# Shaping a nanobody interface against a Flavobacteriaceae ABC transporter ATPase

The starting design is a nanobody that lies along a helix of its target, an ABC transporter ATPase from Flavobacteriaceae, and reaches the target's amino terminus with its framework. The target sequence may represent just one domain of that protein.

Target sequence: MFTQYKELPNESRVWVYQADREFTQEEIEHVSAKALLFIENWTRHGDDLKGSFTIKYNQFLVLAVDEGFNNVSGCSIDASVRFVQELEKELQVDLMDKMNVSFKDGENINIVKLTDFQKFAKDKKITSETIVFNNMVATKADFETIWEVPASKSWHKRFLV

Starting nanobody: DVQLVESGGGLVQPGGSLRLSCAASGFSISNYMMGWFRQAPGKEREFIGAIQIIGGTTFYAVSVKGRFTISRDNSKNTLYLQMNSLRPEDTAVYYCAALNVRLGSDPSREYWGQGTLVTVSS

Co-folded model of the target and the binder:
């Protein structure tokens, strides 16, 4: 069942899917409609999951579940992966490549492969103060507080010189 | 003063029809994905359907698809729900909402009405 993202508890489970490009406004509407219908029908063994979604910077799709209401299962998670894979096919976009690393450059969000991220760090184009996105956050609380942070405060710091 | 006000609820017999209206003030519905929700007594709120901003495409929950139709009139700033072939299980308080589909960096807010009661009974 769908609920508003802001109404979810801070301990809610989240999954961050980073697109390899910015969504258009038309694509945001399509993704939102599809996500809303998916979440409304999202279940664990026939019982409703209580969830939501949000889209950040027209580029990050975040799925969320209040596990205090009903826990996810392996089958529930597999259904959400199939949903994301369907979006990838419909939009011709990559949402699941974990080697894509995003960072802020002024107001822009740049996406590079991890190897190029390492090169940019060596060239001092990326520093400890560069804003990065920790897409591995697993709770709403962490998404709200440690998702968008300086590279020195994320797993990205291991690549700084 | 943002406001959404639903109207047109009431008592109707099974198999009957009812048209709900949602009048918006303080913002333009043309900028939002407008949706309908319902809440039956003792149940969680259920999504019914919505109308997209661009192109006006509608989509519906399985429970109402083929029976309910969403439309809007941007010149009257009003959203509509046409309910046909009504059943006792459609008894609920019906809410309209302006959904913020640009939740990330966009400054838009989500707005909800107070609801209108629909009772389907013999």
């Amino acid at each position: 069942m769908f609920t508003q993202y802001k109404e979810l508890p801070n301990e809610s489970r989240v999954w961050v899917y980073q697109a390899d490009r910015e969504f258009t406004q038309e694509e945001i509407e399509h993704v939102s409609a599809k996500a809303l219908l998916f979440i409304e029908n999202w279940t664990r063994h026939g019982d409703d999951l209580k969830g939501s979604f949000t889209i950040k910077y027209n580029q990050f799709l975040v799925l969320a579940v209040d596990e205090g209401f009903n826990n996810v299962s392996g089958c529930s998670i597999d259904a959400s992966v199939r949903f994301v894979q369907e979006l990838e096919k419909e939009l011709q976009v990559d949402l699941m490549d974990k080697m894509n690393v995003s960072f802020k450059d002024g107001e822009n969000i740049n996406i590079v492969k991890l190897t190029d991220f390492q090169k940019f760090a060596k060239d001092k184009k990326i520093t400890s103060e560069t804003i990065v996105f920790n897409n591995m956050v697993a709770t709403k609380a962490d998404f709200e507080t440690i998702w968008e942070v300086p590279a020195s405060k994320s797993w990205h710091k291991r690549f700084l010189v | 003063d943002v406001q959404l006000v639903e109207s047109g609820g009431g008592l109707v017999q099974p198999g009957g029809s009812l048209r709900l209206s949602c009048a918006a003030s303080g913002f333009s519905i043309s900028n939002y994905m407008m949706g309908w929700f319902r809440q039956a007594p003792g149940k969680e709120r259920e999504f019914i359907g919505a109308i997209q901003i661009i192109g006006g495409t509608t989509f519906y929950a399985v429970s109402v698809k083929g029976r309910f139709t969403i439309s809007r009139d941007n010149s009257k700033n009003t959203l509509y729900l046409q309910m046909n072939s009504l059943r006792p299980e459609d008894t609920a308080v019906y809410y309209c909402a302006a959904l913020n589909v640009r939740l990330g960096s966009d400054p838009s807010r989500e707005y909800w009405g107070q609801g209108t009661l629909v009772t389907v009974s013999s």

All structures and binding outcomes here come from prediction, not measurement. Numbering is sequential along each chain, without an antibody numbering scheme.

Binder Met33, in the first complementarity-determining region (CDR1), rests on target Glu29, Ser32 and Ala33. In CDR2, the backbones of Ile53 and Ile54 hydrogen-bond to target Glu29, and Phe59 lies against target Ala33 and Leu37. In CDR3, Val101 meets target Glu29 and Ser32, while Arg102 hydrogen-bonds to target Gln25. Framework Phe47 covers target Leu36, Leu37 and Glu40, and framework Glu44, Phe37 and Trp112 touch target Met1, Phe2 and Gln4, respectively.

Each trial makes replacements in the best nanobody so far, called the reference, and is judged against it.

## CDR3 around position 103 and the loops along the helix

Trial 1 makes the CDR3 replacement L103D, and the modelled interface improves greatly. Leu103 only grazes target Ile55, whereas Asp103 grazes both Ile55 and Lys56. A carboxylate near that lysine may be electrostatically helpful, but such light contact hardly explains the size of the gain, especially as binder Phe37, Phe59 and Trp112 lose their contacts with target Phe2, Leu37 and Gln4. The L103D variant becomes the reference.

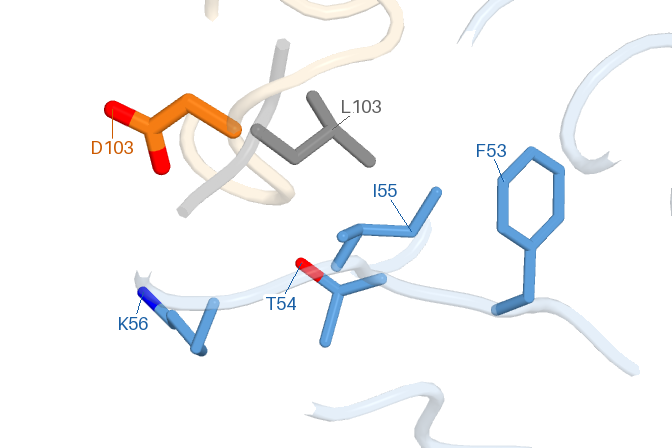
L103D is shown near target Phe53, Thr54, Ile55 and Lys56, with the old side chain in gray, the new one in orange and target residues in blue. Throughout, dashed lines are the polar contacts of just the one model drawn; a bond that most other predictions lack is treated as absent in the text.

In trial 2, R102K/D103I is strongly disfavored by the calculation. In the reference, binder Arg102 has no consistent partner and Asp103 makes only its glancing contacts. The replacements keep a positive charge and exchange a negative one for a branched hydrocarbon. The variant cannot be placed reliably on the target, so its contacts offer no explanation, and the reference stands.

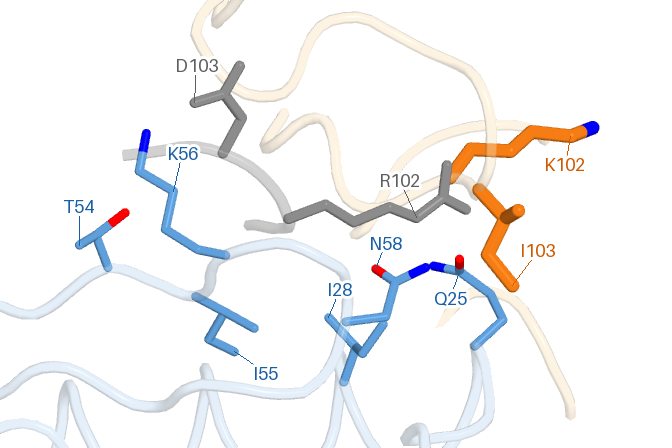
R102K/D103I is superimposed on the reference pose near target Gln25, Ile55, Lys56 and Asn58.

Trial 3, F59I/G104K, is predicted to weaken binding. In this reference, the ring of binder Phe59 spans target His30, Ala33 and Lys34, while the smaller Ile59 meets Ala33 and Leu37. In CDR3, Gly104 skims target Thr54 and Ile55, and Lys104 skims only Ile55. The pose shifts: framework contacts with target Phe2 and Gln4 return, binder Met33 trades target Glu29 for Ser32, and binder Gln52 loses a hydrogen bond to the backbone of target Glu26. Either replacement could be responsible, and neither is kept.

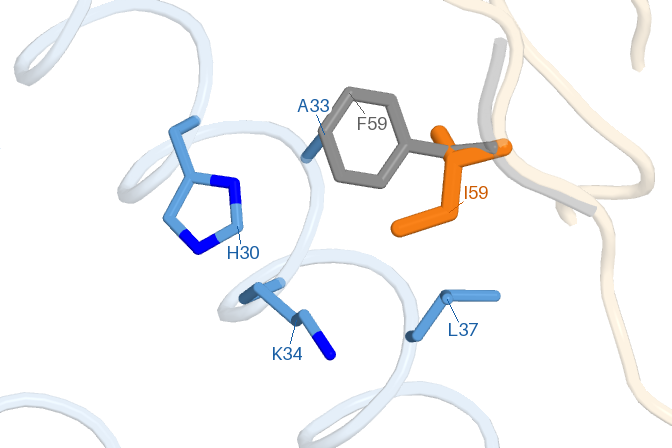
F59I is shown against target His30, Ala33, Lys34 and Leu37.

Trial 4 combines Q52T/D103L and is predicted to be advantageous. In CDR2, the shorter Thr52 gives up glutamine's hydrogen bond to target Glu26 but still rests on Glu29. The pose shifts, leaving the restored Leu103 at the edge of target Asn58 instead of Ile55 and Lys56.

This variant becomes the reference. It differs from the start only by Q52T, so threonine accounts for the gain over that design, and an acid at position 103 is not required. The compact side chain may let CDR2 settle better against the helix.

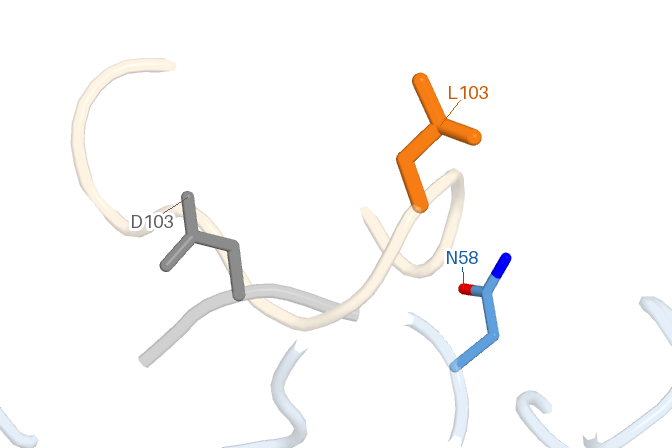
D103L is shown near target Asn58, with the previous binder superimposed on the new pose.

With F59L/S105G in trial 5, the modelled interface deteriorates sharply. Like isoleucine, binder Leu59 touches target Ala33 and Leu37 but misses His30 and Lys34. Added contacts from binder Phe37, Val101 and Trp112 do not compensate. CDR3 position 105 has no regular partner before or after, although glycine could loosen the loop. The loss of the ring is therefore only one possible cause, and the pair is set aside.

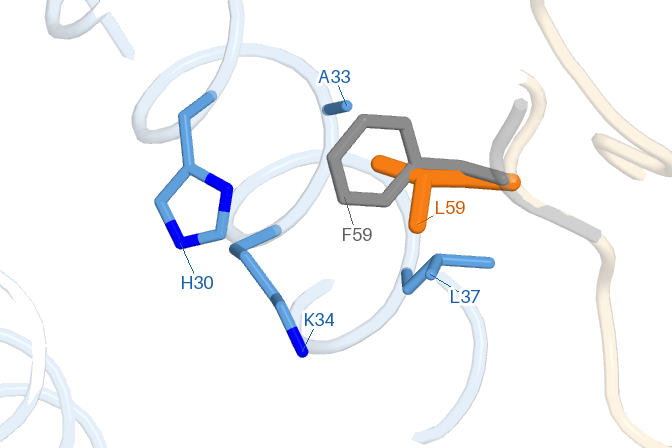
F59L is shown beside target His30, Ala33, Lys34 and Leu37.

Trial 6, M33R/S105W, is predicted to be severely damaging. The variant has no dependable pose from which to read contacts. Binder Met33 ordinarily fits against target Glu29 and the small Ser32 and Ala33, a site that may not accommodate arginine despite the nearby acid. A bulky tryptophan could equally disturb CDR3. The reference is unchanged.

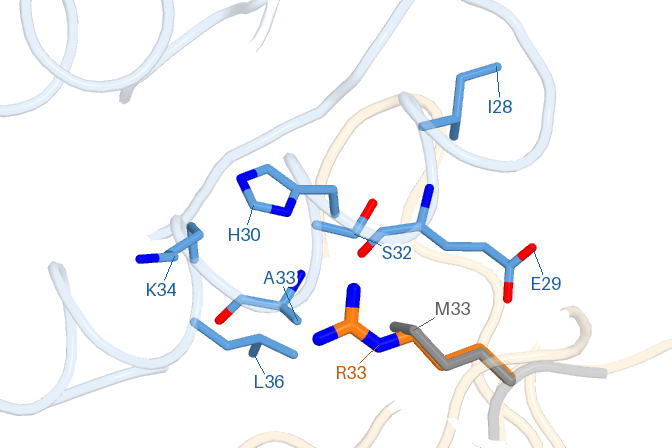
M33R is superimposed on the reference pose among target residues including Glu29, Ser32, Ala33 and Leu36.

Trial 7 makes S105T alone, which is predicted to be tolerated, with essentially no change. Neither serine nor threonine engages the target consistently, which fits the lack of effect from an extra methyl group. Binder Ser105 stays.

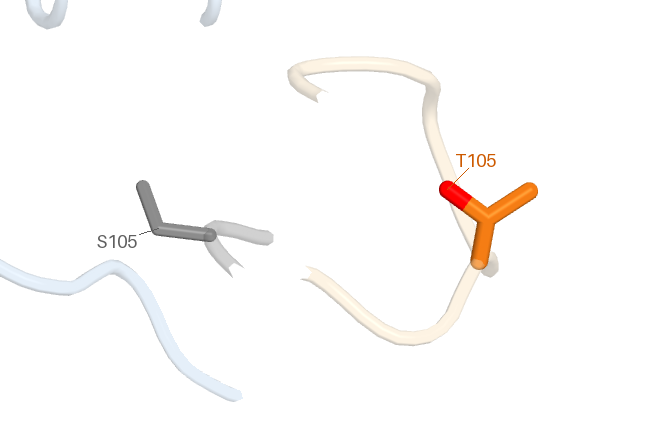
S105T is shown with the previous binder superimposed on the new pose and no target residue close enough to draw.

## The base of CDR3 and the target's amino terminus

Trial 8 introduces L99F/E110H, which is predicted to strengthen binding substantially. Binder Leu99 makes only marginal contact with target Leu36, whereas Phe99 packs against both Phe2 and Leu36. Likewise, binder Glu110 scarcely reaches target Gln4, whereas His110 lies against Phe2 and Gln4 and hydrogen-bonds to Gln4 through its own backbone. Elsewhere, binder Phe37 regains target Phe2, binder Glu46 meets target Glu40, and binder Asp106 hydrogen-bonds to target Thr54.

The new rings plausibly complete an aromatic cluster around target Phe2, burying nonpolar surface. Their separate contributions are unknown, and both join Q52T in the reference.

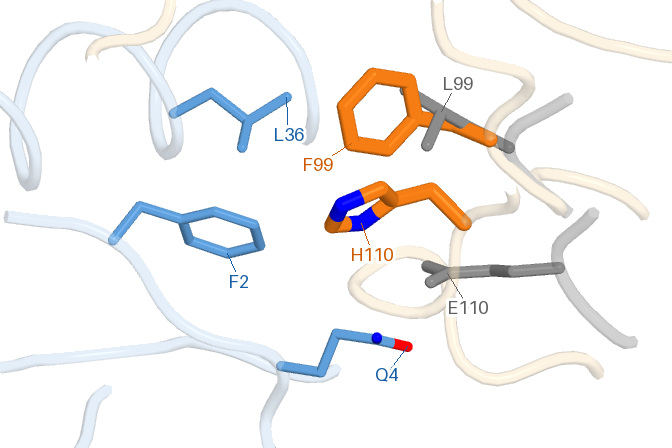
L99F/E110H is shown with target Phe2, Gln4 and Leu36.

## CDR2 on the helix and CDR3 on the strand

In trial 9, the calculation strongly disfavors F59Q/P107L. Polar Gln59 of the binder touches target Lys34 and Leu37, leaving His30 and Ala33. Binder Pro107 sits on Phe53 and Ile55 of the target strand, but Leu107 keeps only Ile55. Binder Ser108 also loses target Phe2 and Tyr5, and binder Met33 loses target Glu29. Poorer helix coverage and the loss of proline's rigidity are both plausible causes, and neither replacement is retained.

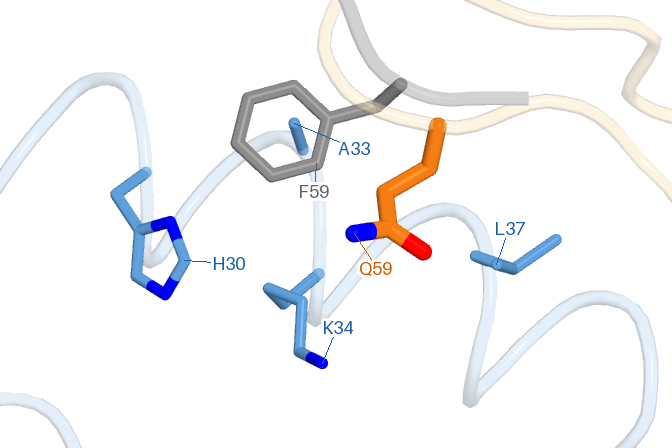
F59Q is shown next to target His30, Ala33, Lys34 and Leu37.

Trial 10, I53V, leaves the modelled interface about as good as before. Binder Val53 preserves both the packing and the backbone hydrogen bond to target Glu29, so isoleucine's extra carbon appears dispensable. The contact between binder Glu46 and target Glu40 disappears without evident cost. The reference keeps Ile53.

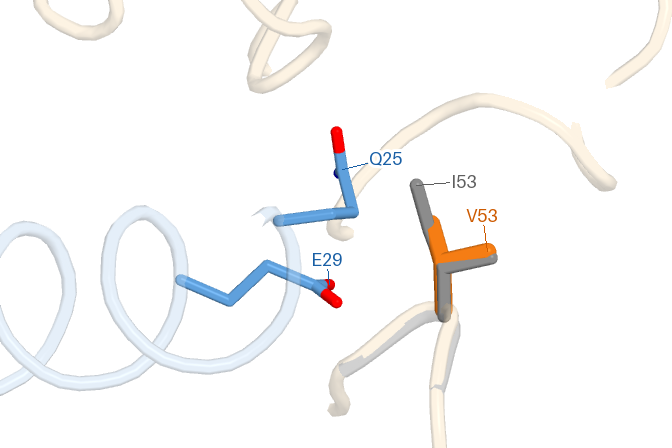
I53V is shown with target Gln25 and Glu29.

Trial 11, I53F/G104P, is predicted to weaken binding markedly. Binder Phe53 keeps the same interactions with target Glu29. Binder Gly104, however, hydrogen-bonds through its backbone to target Asn58, and Pro104 exchanges this bond for packing on target Ser32 and Phe53. Binder Ser108 again loses target Phe2 and Tyr5. Proline lacks an amide hydrogen and restricts the backbone, so it may distort CDR3, though a cost from the larger residue at 53 cannot be excluded. The reference stands.

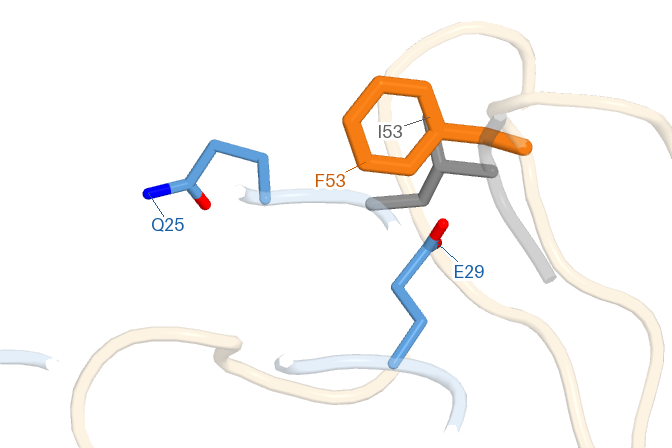
I53F is shown beside target Gln25 and Glu29.

## CDR3 between the strand and the amino terminus

Trial 12 makes D106W/S108F, and the modelled interface deteriorates greatly. Binder Trp106 lies on target Phe2 and Leu36 in place of aspartate's hydrogen bond to Thr54. Binder Ser108 nestles against target Phe2 and Phe53 and hydrogen-bonds to the backbones of Tyr5 and Phe53, whereas Phe108 finds no lasting contact. Binder Val101 and Pro107 also lose target Glu29 and Phe53, respectively. Together the large rings seem to displace the loop, and they are not carried forward.

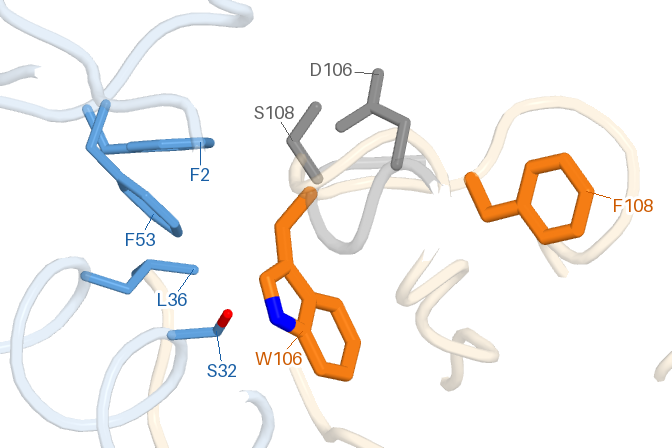
D106W/S108F is shown near target Phe2, Ser32, Leu36 and Phe53, with the previous binder superimposed on the new pose.

In trial 13, S108N alone is predicted to be damaging. Binder Asn108 retains the hydrogen bond to the backbone of target Phe53, but merely touches Tyr5 and no longer packs against Phe2 or Phe53. Binder His110 also loses its backbone bond to target Gln4. Since asparagine is polar too, the result suggests that this site suits serine's small size and hydroxyl geometry. Ser108 remains.

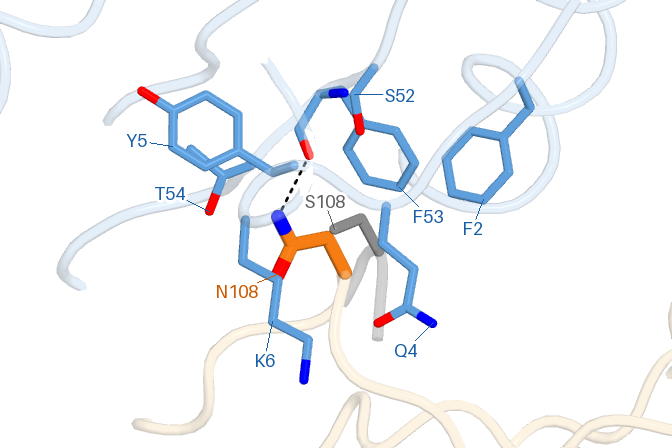
S108N is shown among target residues including Phe2, Gln4, Tyr5 and Phe53.

Trial 14, R109N, is neutral in the calculation. Binder Arg109 places a positive charge close to target Lys6, while uncharged Asn109 rests against that lysine. Removing the apparent repulsion brings no clear benefit, perhaps because solvent already screens it. Arg109 is retained.

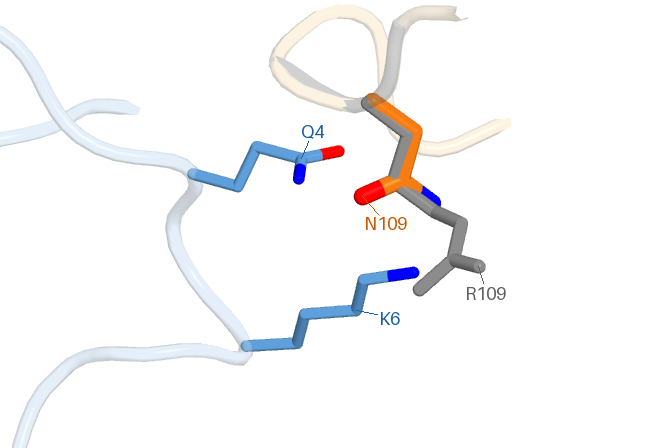
R109N is shown with target Gln4 and Lys6.

Trial 15, R109L, is predicted to be tolerated without gain. Binder Leu109 removes the same charge pairing, contacts target Gln4 and bonds to it through its own backbone. Binder Asp106 trades its bond to target Thr54 for a salt bridge with Lys56, while binder Ser108 loses target Phe2 and Tyr5. These changes may offset one another, so losing those serine contacts need not by itself be damaging. The reference is unchanged.

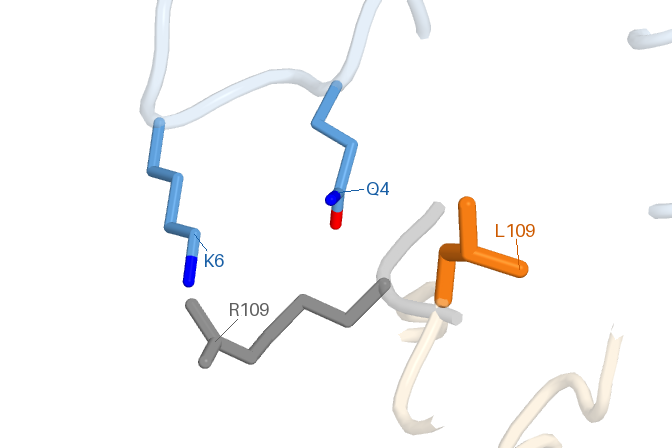
R109L is shown beside target Gln4 and Lys6.

## The interface as a whole

The best design of the series carries Q52T/L99F/E110H. Its interface is confidently modelled, and the calculation favors it strongly over the start.

Final nanobody: DVQLVESGGGLVQPGGSLRLSCAASGFSISNYMMGWFRQAPGKEREFIGAITIIGGTTFYAVSVKGRFTISRDNSKNTLYLQMNSLRPEDTAVYYCAAFNVRLGSDPSRHYWGQGTLVTVSS

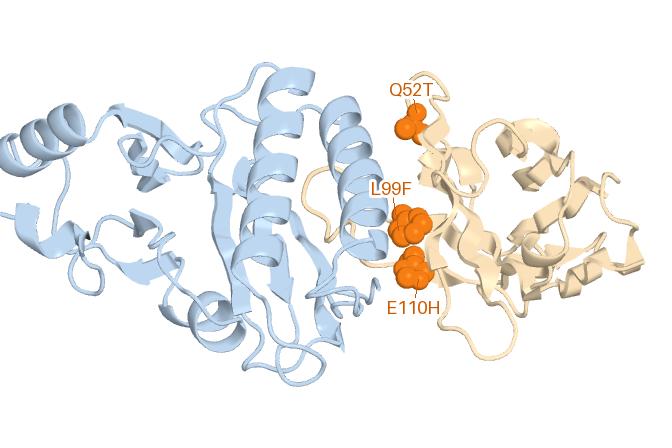
The final complex is shown with the target in pale blue, the binder in pale orange and the side chains of Q52T/L99F/E110H as orange spheres.

Along the target helix, the predictions favor a compact threonine at binder position 52, beside the CDR2 backbone that grips target Glu29, with either isoleucine or valine at 53. They also support keeping binder Met33 and the aromatic Phe59, although these are only ever replaced alongside another residue. Around target Phe2, Gln4 and Leu36, they favor the rings of binder Phe99 and His110 together, backed by framework Phe37 and Phe47.

Along the target strand, the calculation prefers a small hydroxyl side chain at binder position 108 and, less certainly, flexible Gly104, acidic Asp106 and rigid Pro107. Binder position 105 accepts serine or threonine, and 109 accepts charged, polar or aliphatic side chains. The predictions argue against crowding the middle of CDR3 with large aromatics, or swapping out its glycine and proline, and favor added bulk at the loop's base, where it can reach target Phe2.